Student: The target is a Cupin type-2 domain-containing protein from Bacteria. Its sequence: MQQPDSSAVVRLGGIELTFLVDETQGSGDLVIFEFLVQPGARVPEPHYHRAVDEFVYGLEGTLTSTVNGEAHELKAGESLMIPRGVKHHHANLHDAPAKALVTLNPGSIGKRYFEEVREAMSDGPPDRTRIIEIMARYELVVL
The starting antibody Fv, VH then VL, each chain numbered straight through from 1: VH: QVQLLESGAELARPGASVKLSCKASGYTFTDFNMQWVRQRPGQGLEWIGAIDPKIGKARYSQKFKGKATLTADTSSSTASMQLSSLASEDSAVYYCARDDPEGYYWGQGTSVTVSS VL: DIQMTQSPSSLSASLGGKVTITCKANQDIFYSLAWYQHKPGKGPRLLIYYADLLQSGISSRFSGSGSGRDYSFSISNLEPEDAATYYCLQRFLYPYTFGGGTKLEIK

Modelled complex:
């Protein structure tokens, strides 16, 4: 049984990702993290993955996820399958924290991607151009 | 290279129906939603609806619910829009467009004229 | 449904000048806004997507900005061929919605 340590945690404003499996483990085909979203927080900007499928499983609270132009209120025990090429966005539009389990397959969008985004956010106002450039390198396509 | 080829101009009487087609090539048809937009003479652009060709699910603006019906045939890579109960205000140019920032690809437009 | 309020509905400006057009959404659209140019007898032309990204092949005289519910579009150093109608389009949630349009005349 593994318990994550501080090196497995990436914080992006009101968002916290706790990596259970990162891209350096196993074959690198799978990334798994707990996704904690504080009230009013949102991650990432609306986009699709060119090459990576995303599965989201609700753990606590309610996460508002937009998938293929449709809004979904994801509660504990519910799931969303977001295939590559499908536009999506996640936000917490409620007044309690929301938590979900997220898997990414293959693991090309992994912990390193989120660390780079965190670095682009650490210099005062968010550097949106730099974030979009990072997203492009990991094949996240903004719309 | 991506191309969207729309069907030819239509002349119809009030109350009739027409079916417009949009044949896609140069990409995997089921990977992108197909949108429909119209432009009436002297009027602004109006978003009609979109279809997900992989599952056949369509969405419509409220104004076009009951007016437009969107379908997709994956075997021919063709999206279609049927316009029903035509009236003079349906006279317009109708465009199909692929929903993609890498290339917002538009068909050439199909003119529909409704006259008695 | 998301409503887009575009203003002004028309304006007139001199060659070499600058104009600014705004669109306001009735909810957050998270930068999912495009700006189109539309001329009579031609299909719409994408200028700006994702609020401020310039489409390939489009002059840097065109620019976009904004966040949340409030977005702006500007054309600098106006040229005669900029006479057209301009539209914003929100692309966050279906149904997508155009703004009402802004007719630009060059005097």
């Amino acid at each position: 049984m593994q318990q994550p340590d501080s090196s497995a945690v990436v914080r992006l404003g009101g968002i916290e990702l706790t990596f259970l499996v990162d891209e350096t483990q196993g074959s690198g085909d799978l990334v798994i993290f707990e996704f904690l979203v504080q009230p009013g927080a949102r991650v990432p900007e609306p986009h699709y993955h060119r090459a990576v499928d995303e599965f989201v499983y609700g753990l606590e609270g309610t996460l508002t996820s937009t998938v293929n132009g449709e809004a979904h209120e994801l509660k504990a025990g519910e799931s969303l399958m977001i295939p590559r090429g499908v536009k999506h966005h996640h936000a917490n539009l409620h007044d309690a924290p929301a938590k979900a389990l997220v898997t990414l397959n293959p693991g090309s969008i992994g912990k390193r991607y989120f660390e780079e985004v965190r670095e682009a956010m650490s210099d005062g106002p968010p550097d949106r151009t730099r974030i979009i450039e990072i997203m492009a390198r990991y094949e996240l396509v903004v719309l | 290279q991506v191309q969207l080829l729309e069907s030819g101009a239509e002349l119809a009487r009030p109350g009739a129906s027409v079916k417009l087609s949009c044949k896609a090539s140069g990409y995997t048809f089921t990977d992108f939603n197909m949108q429909w937009v119209r432009q009436r003479p002297g009027q602004g652009l109006e978003w009609i609806g979109a279809i997900d060709p992989k599952i056949g699910k369509a969405r419509y603006s409220q104004k076009f619910k009951g007016k437009a019906t969107l379908t997709a045939d994956t075997s021919s890579s063709t999206a279609s829009m049927q316009l029903s109960s035509l009236a003079s205000e349906d006279s317009a140019v109708y465009y199909c467009a692929r929903d993609d920032p890498e290339g917002y690809y538009w068909g050439q437009g199909t003119s529909v004229t409704v006259s008695s | 449904d998301i409503q887009m309020t575009q203003s002004p509905s028309s304006l007139s400006a001199s060659l070499g000048g600058k104009v600014t057009i705004t669109c306001k959404a009735n909810q957050d659209i998270f930068y999912s806004l495009a700006w189109y140019q539309h001329k009579p007898g031609k299909g719409p032309r994408l200028l700006i997507y994702y609020a401020d990204l310039l489409q390939s092949g489009i002059s840097s005289r065109f620019s976009g900005s904004g966040s949340g519910r409030d977005y702006s579009f500007s054309i600098s150093n106006l040229e005669p061929e900029d006479a057209a109608t301009y539209y914003c389009l929100q692309r966050f949630l279906y149904p997508y919605t155009f703004g009402g349009g802004t007719k630009l005349e060059i005097k």
Everything here about structure or binding is computed, and none of it has been measured in a laboratory.

Student: The first candidate makes two edits to that start: H:Y104→K in CDR-H3 and L:Y31→F in CDR-L1. Characterise the effect of H:Y104→K/L:Y31→F on binding to the target.

Tutor: Predicted binding suffers, by a plain margin, so the starting design remains the incumbent. H:104 has no lasting contact with the target as tyrosine or as lysine. L:31 rests against the target's R128 both before and after, although phenylalanine lacks tyrosine's hydroxyl. Nearby, L:Y94 loses its contact with the target's N68. These contacts don't fully explain the drop, and the two edits can't be separated.

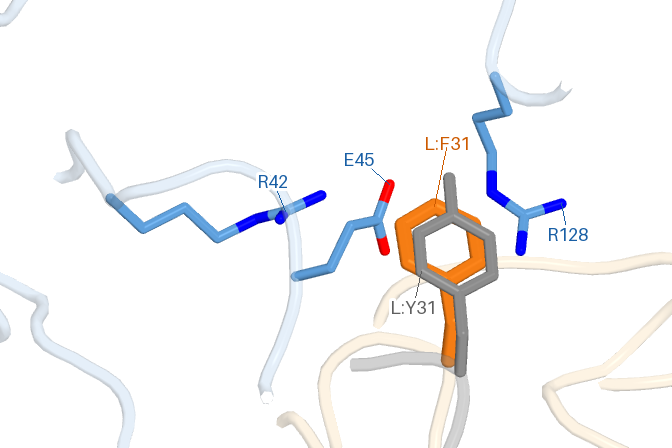
L:Y31→F near target residues R42, E45 and R128; the old side chain is gray, the new one orange and the target's residues blue. In every panel, a dashed line is a polar contact in that particular model; the description keeps to bonds found in a majority of the models.

Student: Next come H:D52→N in CDR-H2 and L:F92→I in CDR-L3. Does H:D52→N/L:F92→I improve binding, or is it a liability?

Tutor: It's a predicted liability, and a large one; the incumbent stands. In the incumbent, H:D52 hydrogen-bonds to the target's N68, and L:F92 nestles against P46, T66 and H89. With both edits the model finds no arrangement it trusts, so there are no new contacts to read. One inference is that isoleucine, smaller and without an aromatic ring, fills the space by P46 and H89 less well. The loss of charge at H:52 could matter too.

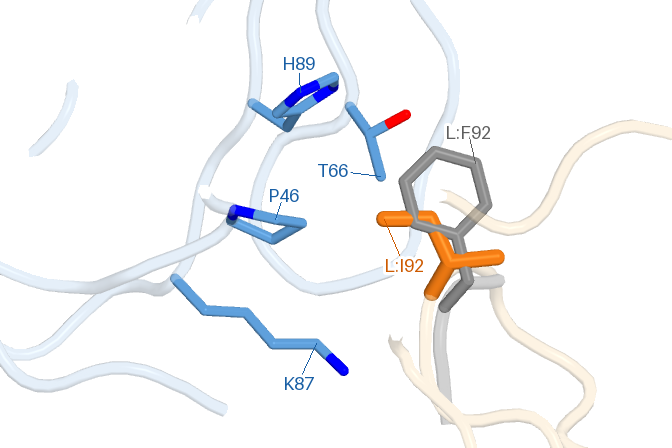
L:F92→I near target residues P46, T66, K87 and H89.

Student: Suppose H:D52→N stays in the mix, but L:92 becomes tryptophan instead. Explain how H:D52→N/L:F92→W changes binding to the target.

Tutor: It erodes predicted binding badly, and the incumbent is kept. The same contacts are at stake: H:D52 with N68, and L:F92 with P46, T66 and H89. Again the modelled complex is too uncertain to interpret. Tryptophan is aromatic, so a ring alone doesn't seem to be enough at L:92; its extra bulk may not fit. But H:D52→N is in both failed pairs, so it may share the blame.

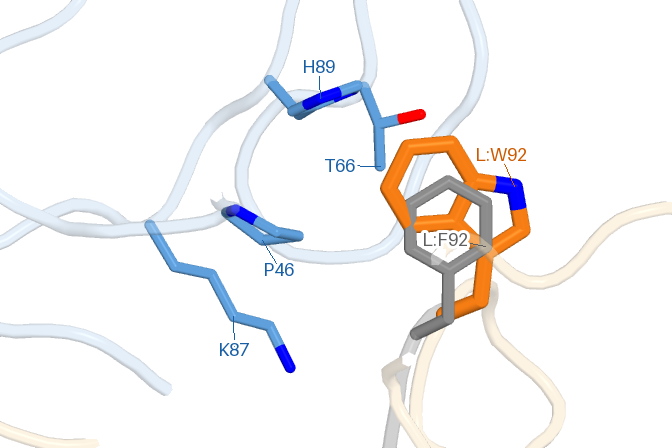
L:F92→W near target residues P46, T66, K87 and H89.

Student: This candidate pairs H:F32→L in CDR-H1 with L:L93→Y in CDR-L3. Characterise the effect of H:F32→L/L:L93→Y on binding to the target.

Tutor: Binding is predicted to suffer heavily, so neither edit is carried forward. H:F32 only grazes the target's Y48, while L:L93 has firmer contact with T66 and E70. The edited complex has no reliable predicted geometry. Tyrosine is much larger than leucine, so crowding by T66 and E70 is a reasonable inference, though H:F32→L can't be cleared.

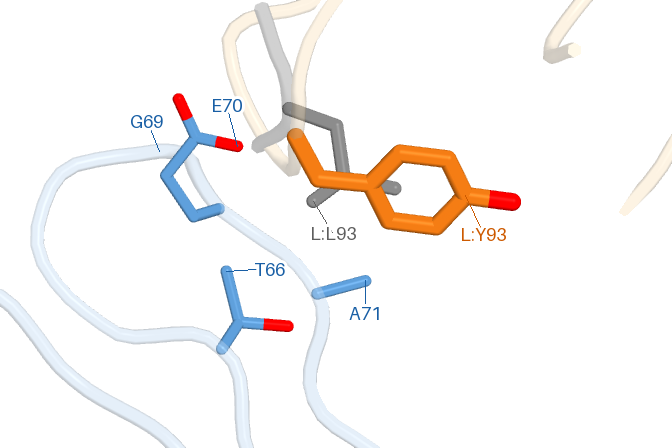
L:L93→Y near target residues T66, G69, E70 and A71.

Student: Now two light-chain edits, L:Y31→F in CDR-L1 and L:F92→L in CDR-L3. Does L:Y31→F/L:F92→L improve binding, or is it a liability?

Tutor: A liability, the predictions say, and a severe one. The incumbent is unchanged. There, L:Y31 lies against R128, and L:F92 against P46, T66 and H89. No trustworthy pose emerges for the pair, so the fate of those contacts is unknown. Leucine is greasy but has no aromatic ring, which may leave L:92 a poorer match for its surroundings.

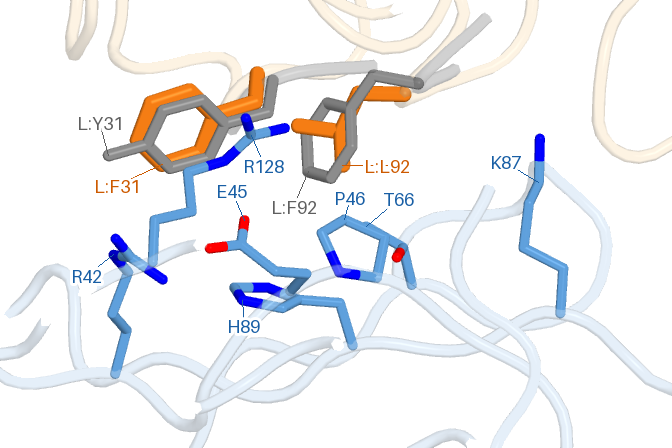
L:Y31→F and L:F92→L near target residues R42, E45, P46, T66, K87, H89 and R128.

Student: The following candidate has L:Y49→E, in the framework, and L:L93→I, in CDR-L3. Explain how L:Y49→E/L:L93→I changes binding to the target.

Tutor: It sharply erodes predicted binding, and the incumbent holds. L:Y49 makes only glancing contact with V142 and L143, whereas L:L93 sits against T66 and E70. The model can't place the edited binder with confidence. A charged glutamate is a poor partner for greasy V142 and L143, which may be part of the cause. Isoleucine, close to leucine in size but different in shape, is also under suspicion.

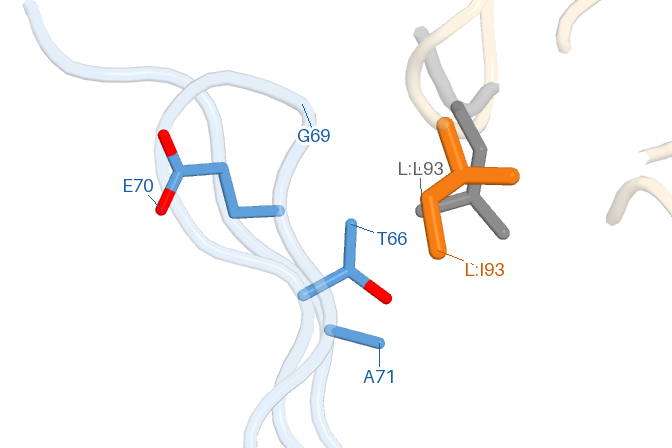
L:L93→I near target residues T66, G69, E70 and A71.

Student: Charges change in this one: H:E102→M in CDR-H3 and L:F30→R in CDR-L1. Characterise the effect of H:E102→M/L:F30→R on binding to the target.

Tutor: Binding suffers greatly in the prediction, so the incumbent stays put. H:E102 forms a salt bridge with the target's R50, and L:F30 lies against R42, P46 and H89. The edited pair gives no dependable pose. Charge offers a plausible reason: methionine can't pair with R50, and arginine at L:30 would bring a second positive charge near R42. Which edit does more harm is unresolved.

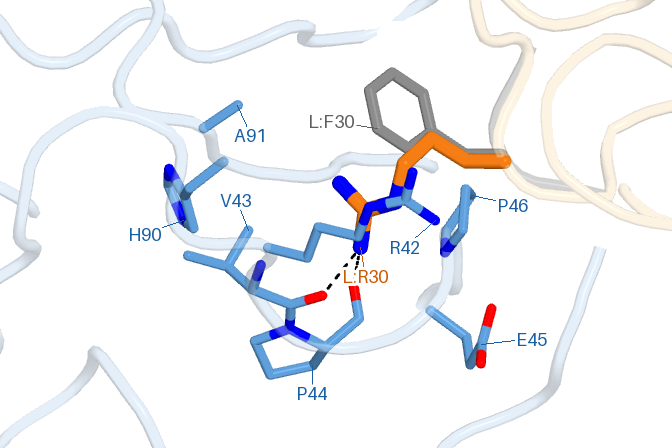
L:F30→R near target residues R42, V43, P44, E45, P46, H90 and A91.

Student: Here are L:Y49→L in the framework and L:F92→V in CDR-L3. Does L:Y49→L/L:F92→V improve binding, or is it a liability?

Tutor: It's a strong liability by prediction, and the incumbent survives. L:Y49 has its light touch on V142 and L143; L:F92 has the fuller contact with P46, T66 and H89. Once more, the new complex can't be modelled convincingly. Valine is far smaller than phenylalanine, so lost filling at L:92 is a fair inference. Greasy leucine at L:49 doesn't rescue the pair.

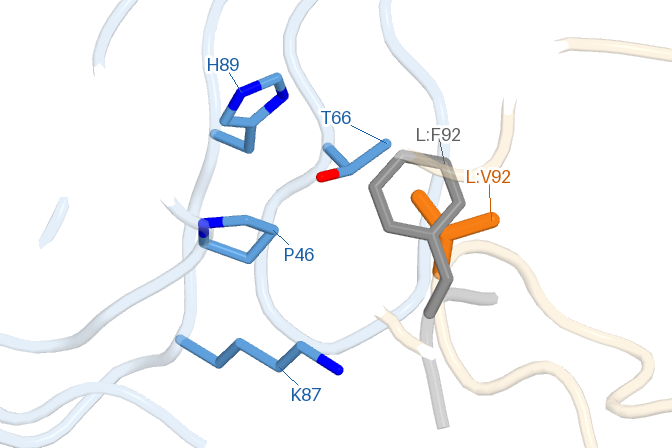
L:F92→V near target residues P46, T66, K87 and H89.

Student: Next is L:F30→I in CDR-L1 with L:Y94→N in CDR-L3. Explain how L:F30→I/L:Y94→N changes binding to the target.

Tutor: It erodes predicted binding, plainly though not drastically, and the incumbent remains. The binder settles in a different pose. L:30 leaves R42 and P46, keeps H89, and picks up the target's A91 and L93. L:Y94 had contacts with N68 and G69, plus a backbone-to-backbone hydrogen bond with G69; asparagine there merely brushes K87 and L143. Losing that anchoring may explain the drop, but both edits changed contacts.

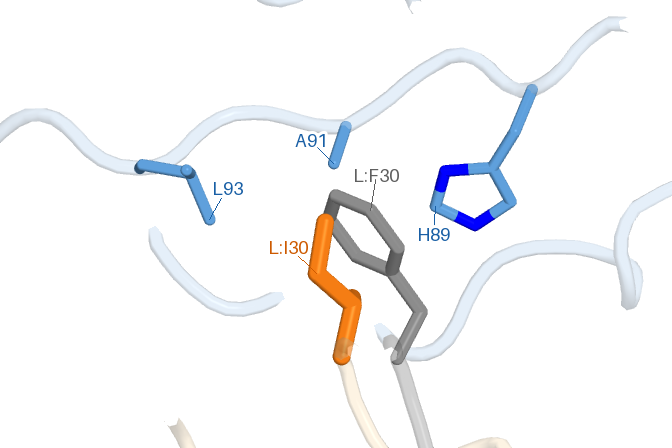
L:F30→I near target residues H89, A91 and L93, with the old binder laid onto the new pose.

Student: L:30 comes up again, this time as tyrosine, together with H:Y104→F in CDR-H3. Characterise the effect of H:Y104→F/L:F30→Y on binding to the target.

Tutor: Predicted binding improves, by a plain margin, and both edits enter the incumbent. L:Y30 keeps the phenylalanine's contacts with R42, P46 and H89. It also keeps the aromatic ring while adding a polar hydroxyl, which may suit this mixed surface. H:104 still has no lasting contact, yet its share can't be ruled out. L:Y94 loses its contact with N68 here, as in the first candidate, so that loss alone needn't sink a design.

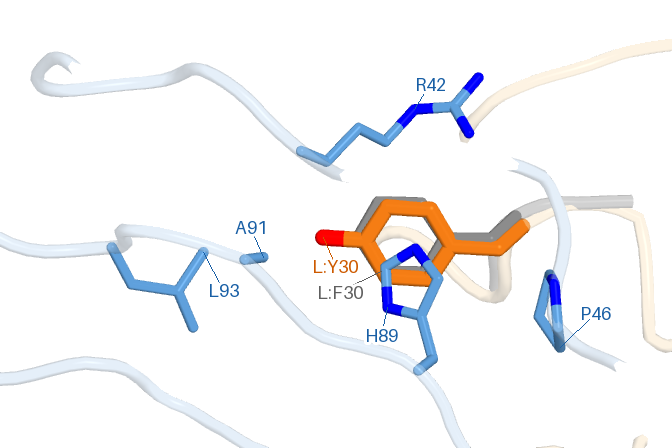
L:F30→Y near target residues R42, P46, H89, A91 and L93.

Student: Building on that, take H:N33→D in CDR-H1 and L:R91→E in CDR-L3. Does H:N33→D/L:R91→E improve binding, or is it a liability?

Tutor: It improves predicted binding, again plainly, and both edits join the incumbent. H:33 keeps its hydrogen bond to N68, and L:91 keeps the one its backbone makes to K87. Elsewhere, L:S32 gains a hydrogen bond to K87, while H:D52 loses its bond to N68, L:Y96 its bond to K87, and L:Y50 its contact with P46. An inference from charge is that removing arginine's positive charge beside positively charged K87 helps, but H:N33→D came along with it.

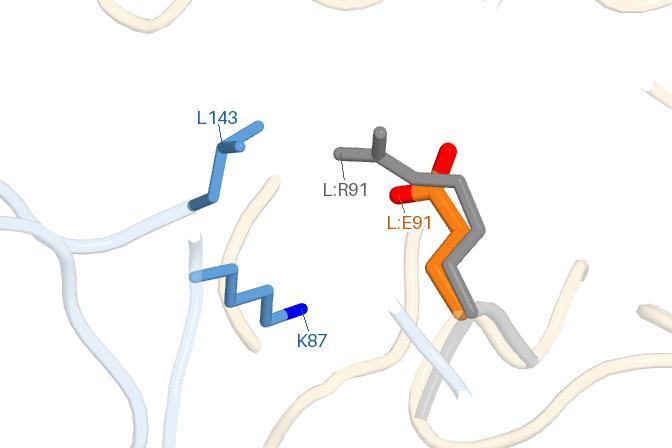
L:R91→E near target residues K87 and L143.

Student: Against this newer incumbent, try L:Y30→I in CDR-L1 and L:E91→W in CDR-L3. Explain how L:Y30→I/L:E91→W changes binding to the target.

Tutor: It erodes predicted binding by a wide margin, so both edits are dropped. The pose changes. L:30 gives up P46 and H89 for G40 and the target's L93, and L:91 swaps its backbone hydrogen bond to K87 for contact with P46. Isoleucine has no aromatic ring to hold the old site, which may contribute, as may tryptophan's bulk.

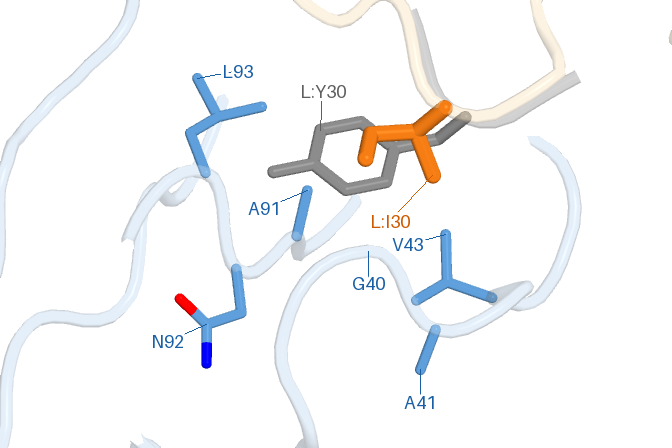
L:Y30→I near target residues G40, A41, V43, A91, N92 and L93, with the old binder laid onto the new pose.

Student: L:91 could be tyrosine instead, joined by H:F32→Y in CDR-H1. Characterise the effect of H:F32→Y/L:E91→Y on binding to the target.

Tutor: Binding improves greatly in the prediction, and both edits are carried forward. L:Y91 keeps the backbone hydrogen bond to K87, and now also lies against L143. L:Y50 regains P46 but gives up R128 and I132. H:32 has no lasting contact before or after. The likeliest inference is that tyrosine's large aromatic side chain covers greasy L143 as glutamate did not, though the heavy-chain edit isn't isolated.

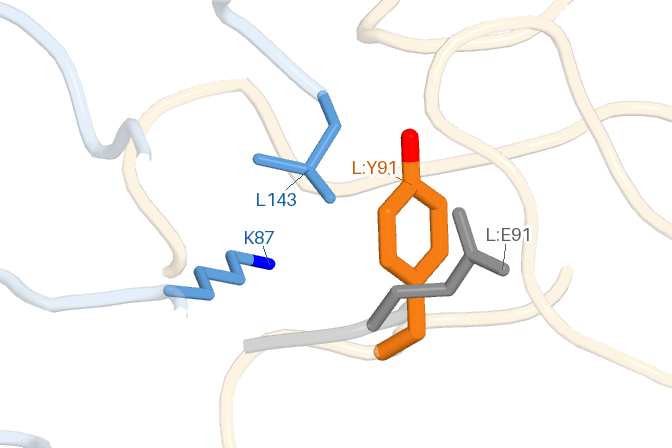
L:E91→Y near target residues K87 and L143.

Student: With those in place, consider L:Y30→N in CDR-L1 and L:Y94→P in CDR-L3. Does L:Y30→N/L:Y94→P improve binding, or is it a liability?

Tutor: It's a large liability as predicted, and the incumbent is untouched. L:Y30 lies against R42, P46 and H89; L:Y94 touches G69 and bonds to it backbone to backbone. The edited version yields no pose worth interpreting. Asparagine is small and has no ring, so it probably covers less of the surface around L:30. Proline's stiff backbone is an equally live suspect.

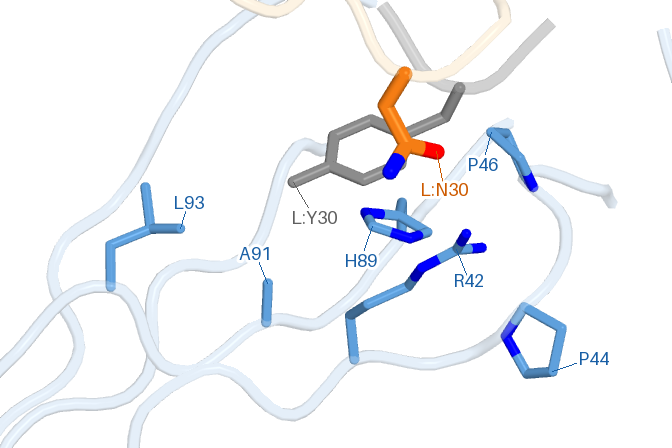
L:Y30→N near target residues R42, P44, P46, H89, A91 and L93, with the variant laid onto the earlier design's pose.

Student: What about L:Y31→F in CDR-L1 with L:F92→A in CDR-L3? Explain how L:Y31→F/L:F92→A changes binding to the target.

Tutor: It erodes predicted binding severely; the incumbent stays. This time the contacts can be read, in a shifted pose. L:31 still rests against E45 and R128. L:92 goes from solid contact with P46, T66 and H89 to a faint touch on T66, G69 and K87. L:S32 also loses its hydrogen bond to K87, and L:L93 its contact with A71. Alanine's small size is the natural inference, though L:Y31→F isn't excluded.

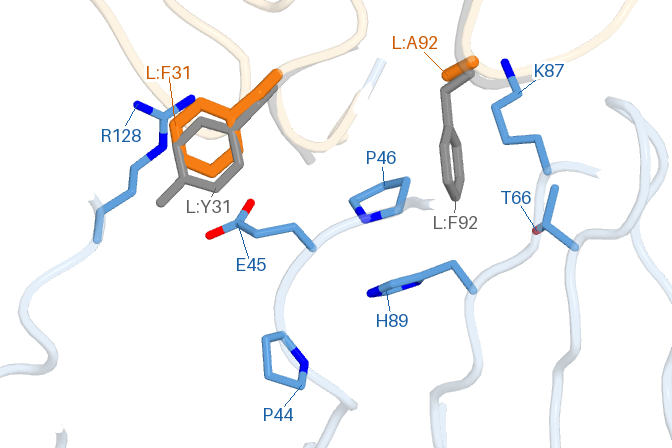
L:Y31→F and L:F92→A near target residues P44, E45, P46, T66, K87, H89 and R128.

Student: Now L:L53→V in CDR-L2 and L:Y94→L in CDR-L3. Characterise the effect of L:L53→V/L:Y94→L on binding to the target.

Tutor: Predicted binding suffers heavily, and neither edit is kept. Yet L:94 retains both its contact and its backbone bond with G69, and L:53 trades a faint touch on V142 for contact with R128. The pose shifts: H:D31 gains a salt bridge with R50, while L:Y30 loses R42 and P46. That last loss may matter, but the contacts don't settle the case.

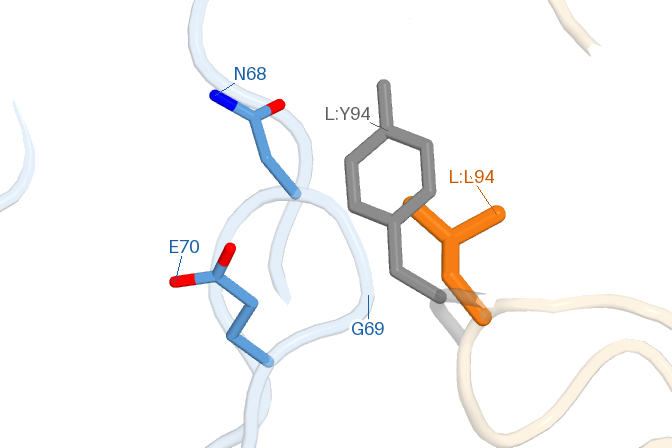
L:Y94→L near target residues N68, G69 and E70.

Student: And L:Y30→L in CDR-L1 with L:Y94→G in CDR-L3? Does L:Y30→L/L:Y94→G improve binding, or is it a liability?

Tutor: A liability, predicted to be large, so the incumbent is retained. At stake are L:Y30's contacts with R42, P46 and H89, and L:Y94's with G69. No credible pose is found. Both edits remove an aromatic side chain, a plausible reason for the loss, but they can't be told apart.

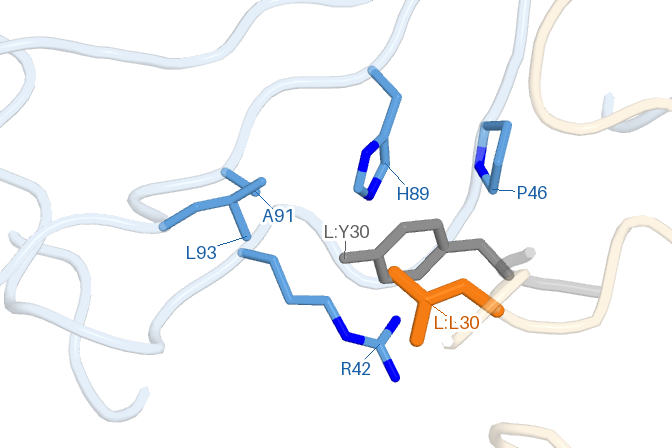
L:Y30→L near target residues R42, P46, H89, A91 and L93, with the variant laid onto the earlier design's pose.

Student: Which design comes out on top overall?

Tutor: The one carrying H:F32→Y, H:N33→D, H:Y104→F, L:F30→Y and L:R91→Y. It is predicted to bind far better than the start, with a confidently modelled interface.
Final design, VH then VL: VH: QVQLLESGAELARPGASVKLSCKASGYTFTDYDMQWVRQRPGQGLEWIGAIDPKIGKARYSQKFKGKATLTADTSSSTASMQLSSLASEDSAVYYCARDDPEGFYWGQGTSVTVSS VL: DIQMTQSPSSLSASLGGKVTITCKANQDIYYSLAWYQHKPGKGPRLLIYYADLLQSGISSRFSGSGSGRDYSFSISNLEPEDAATYYCLQYFLYPYTFGGGTKLEIK

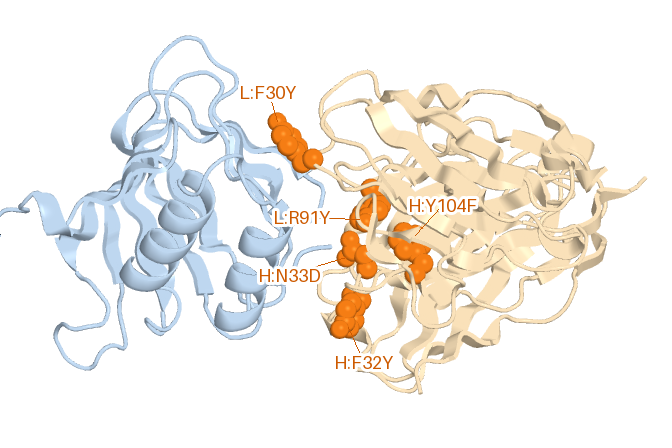
The whole final complex, target pale blue and binder pale orange, with the side chains that differ from the start as orange spheres.

Student: So what does this target want from a binder?

Tutor: Mostly a well-fitted light chain, as far as the predictions go. They favor an aromatic residue at L:30, against R42, P46 and H89: phenylalanine and tyrosine both sit there, while arginine, isoleucine, asparagine and leucine appear only in losing pairs. They favor phenylalanine at L:92, beside P46, T66 and H89, since isoleucine, tryptophan, leucine, valine and alanine all lose in company. Leucine at L:93 and tyrosine at L:94 look worth keeping on similar, equally paired evidence.

At L:91, the backbone bond to K87 survives arginine, glutamate and tyrosine, so the side chain is free to do other work. Tyrosine, reaching L143, is favored; tryptophan loses, though alongside L:Y30→I.

Charge should match too. In the final model H:R59 pairs with E70 and L:D52 with R128, while L:Y50 hydrogen-bonds to E45; none of these three was varied. The predictions advise against adding positive charge near R42, and give no support for neutralising H:D52 or H:E102. Keeping tyrosine at L:31 and L:49 is the safer choice, on thinner evidence. The heavy-chain edits at 32, 33 and 104 always arrived with a light-chain partner, so their own value remains open.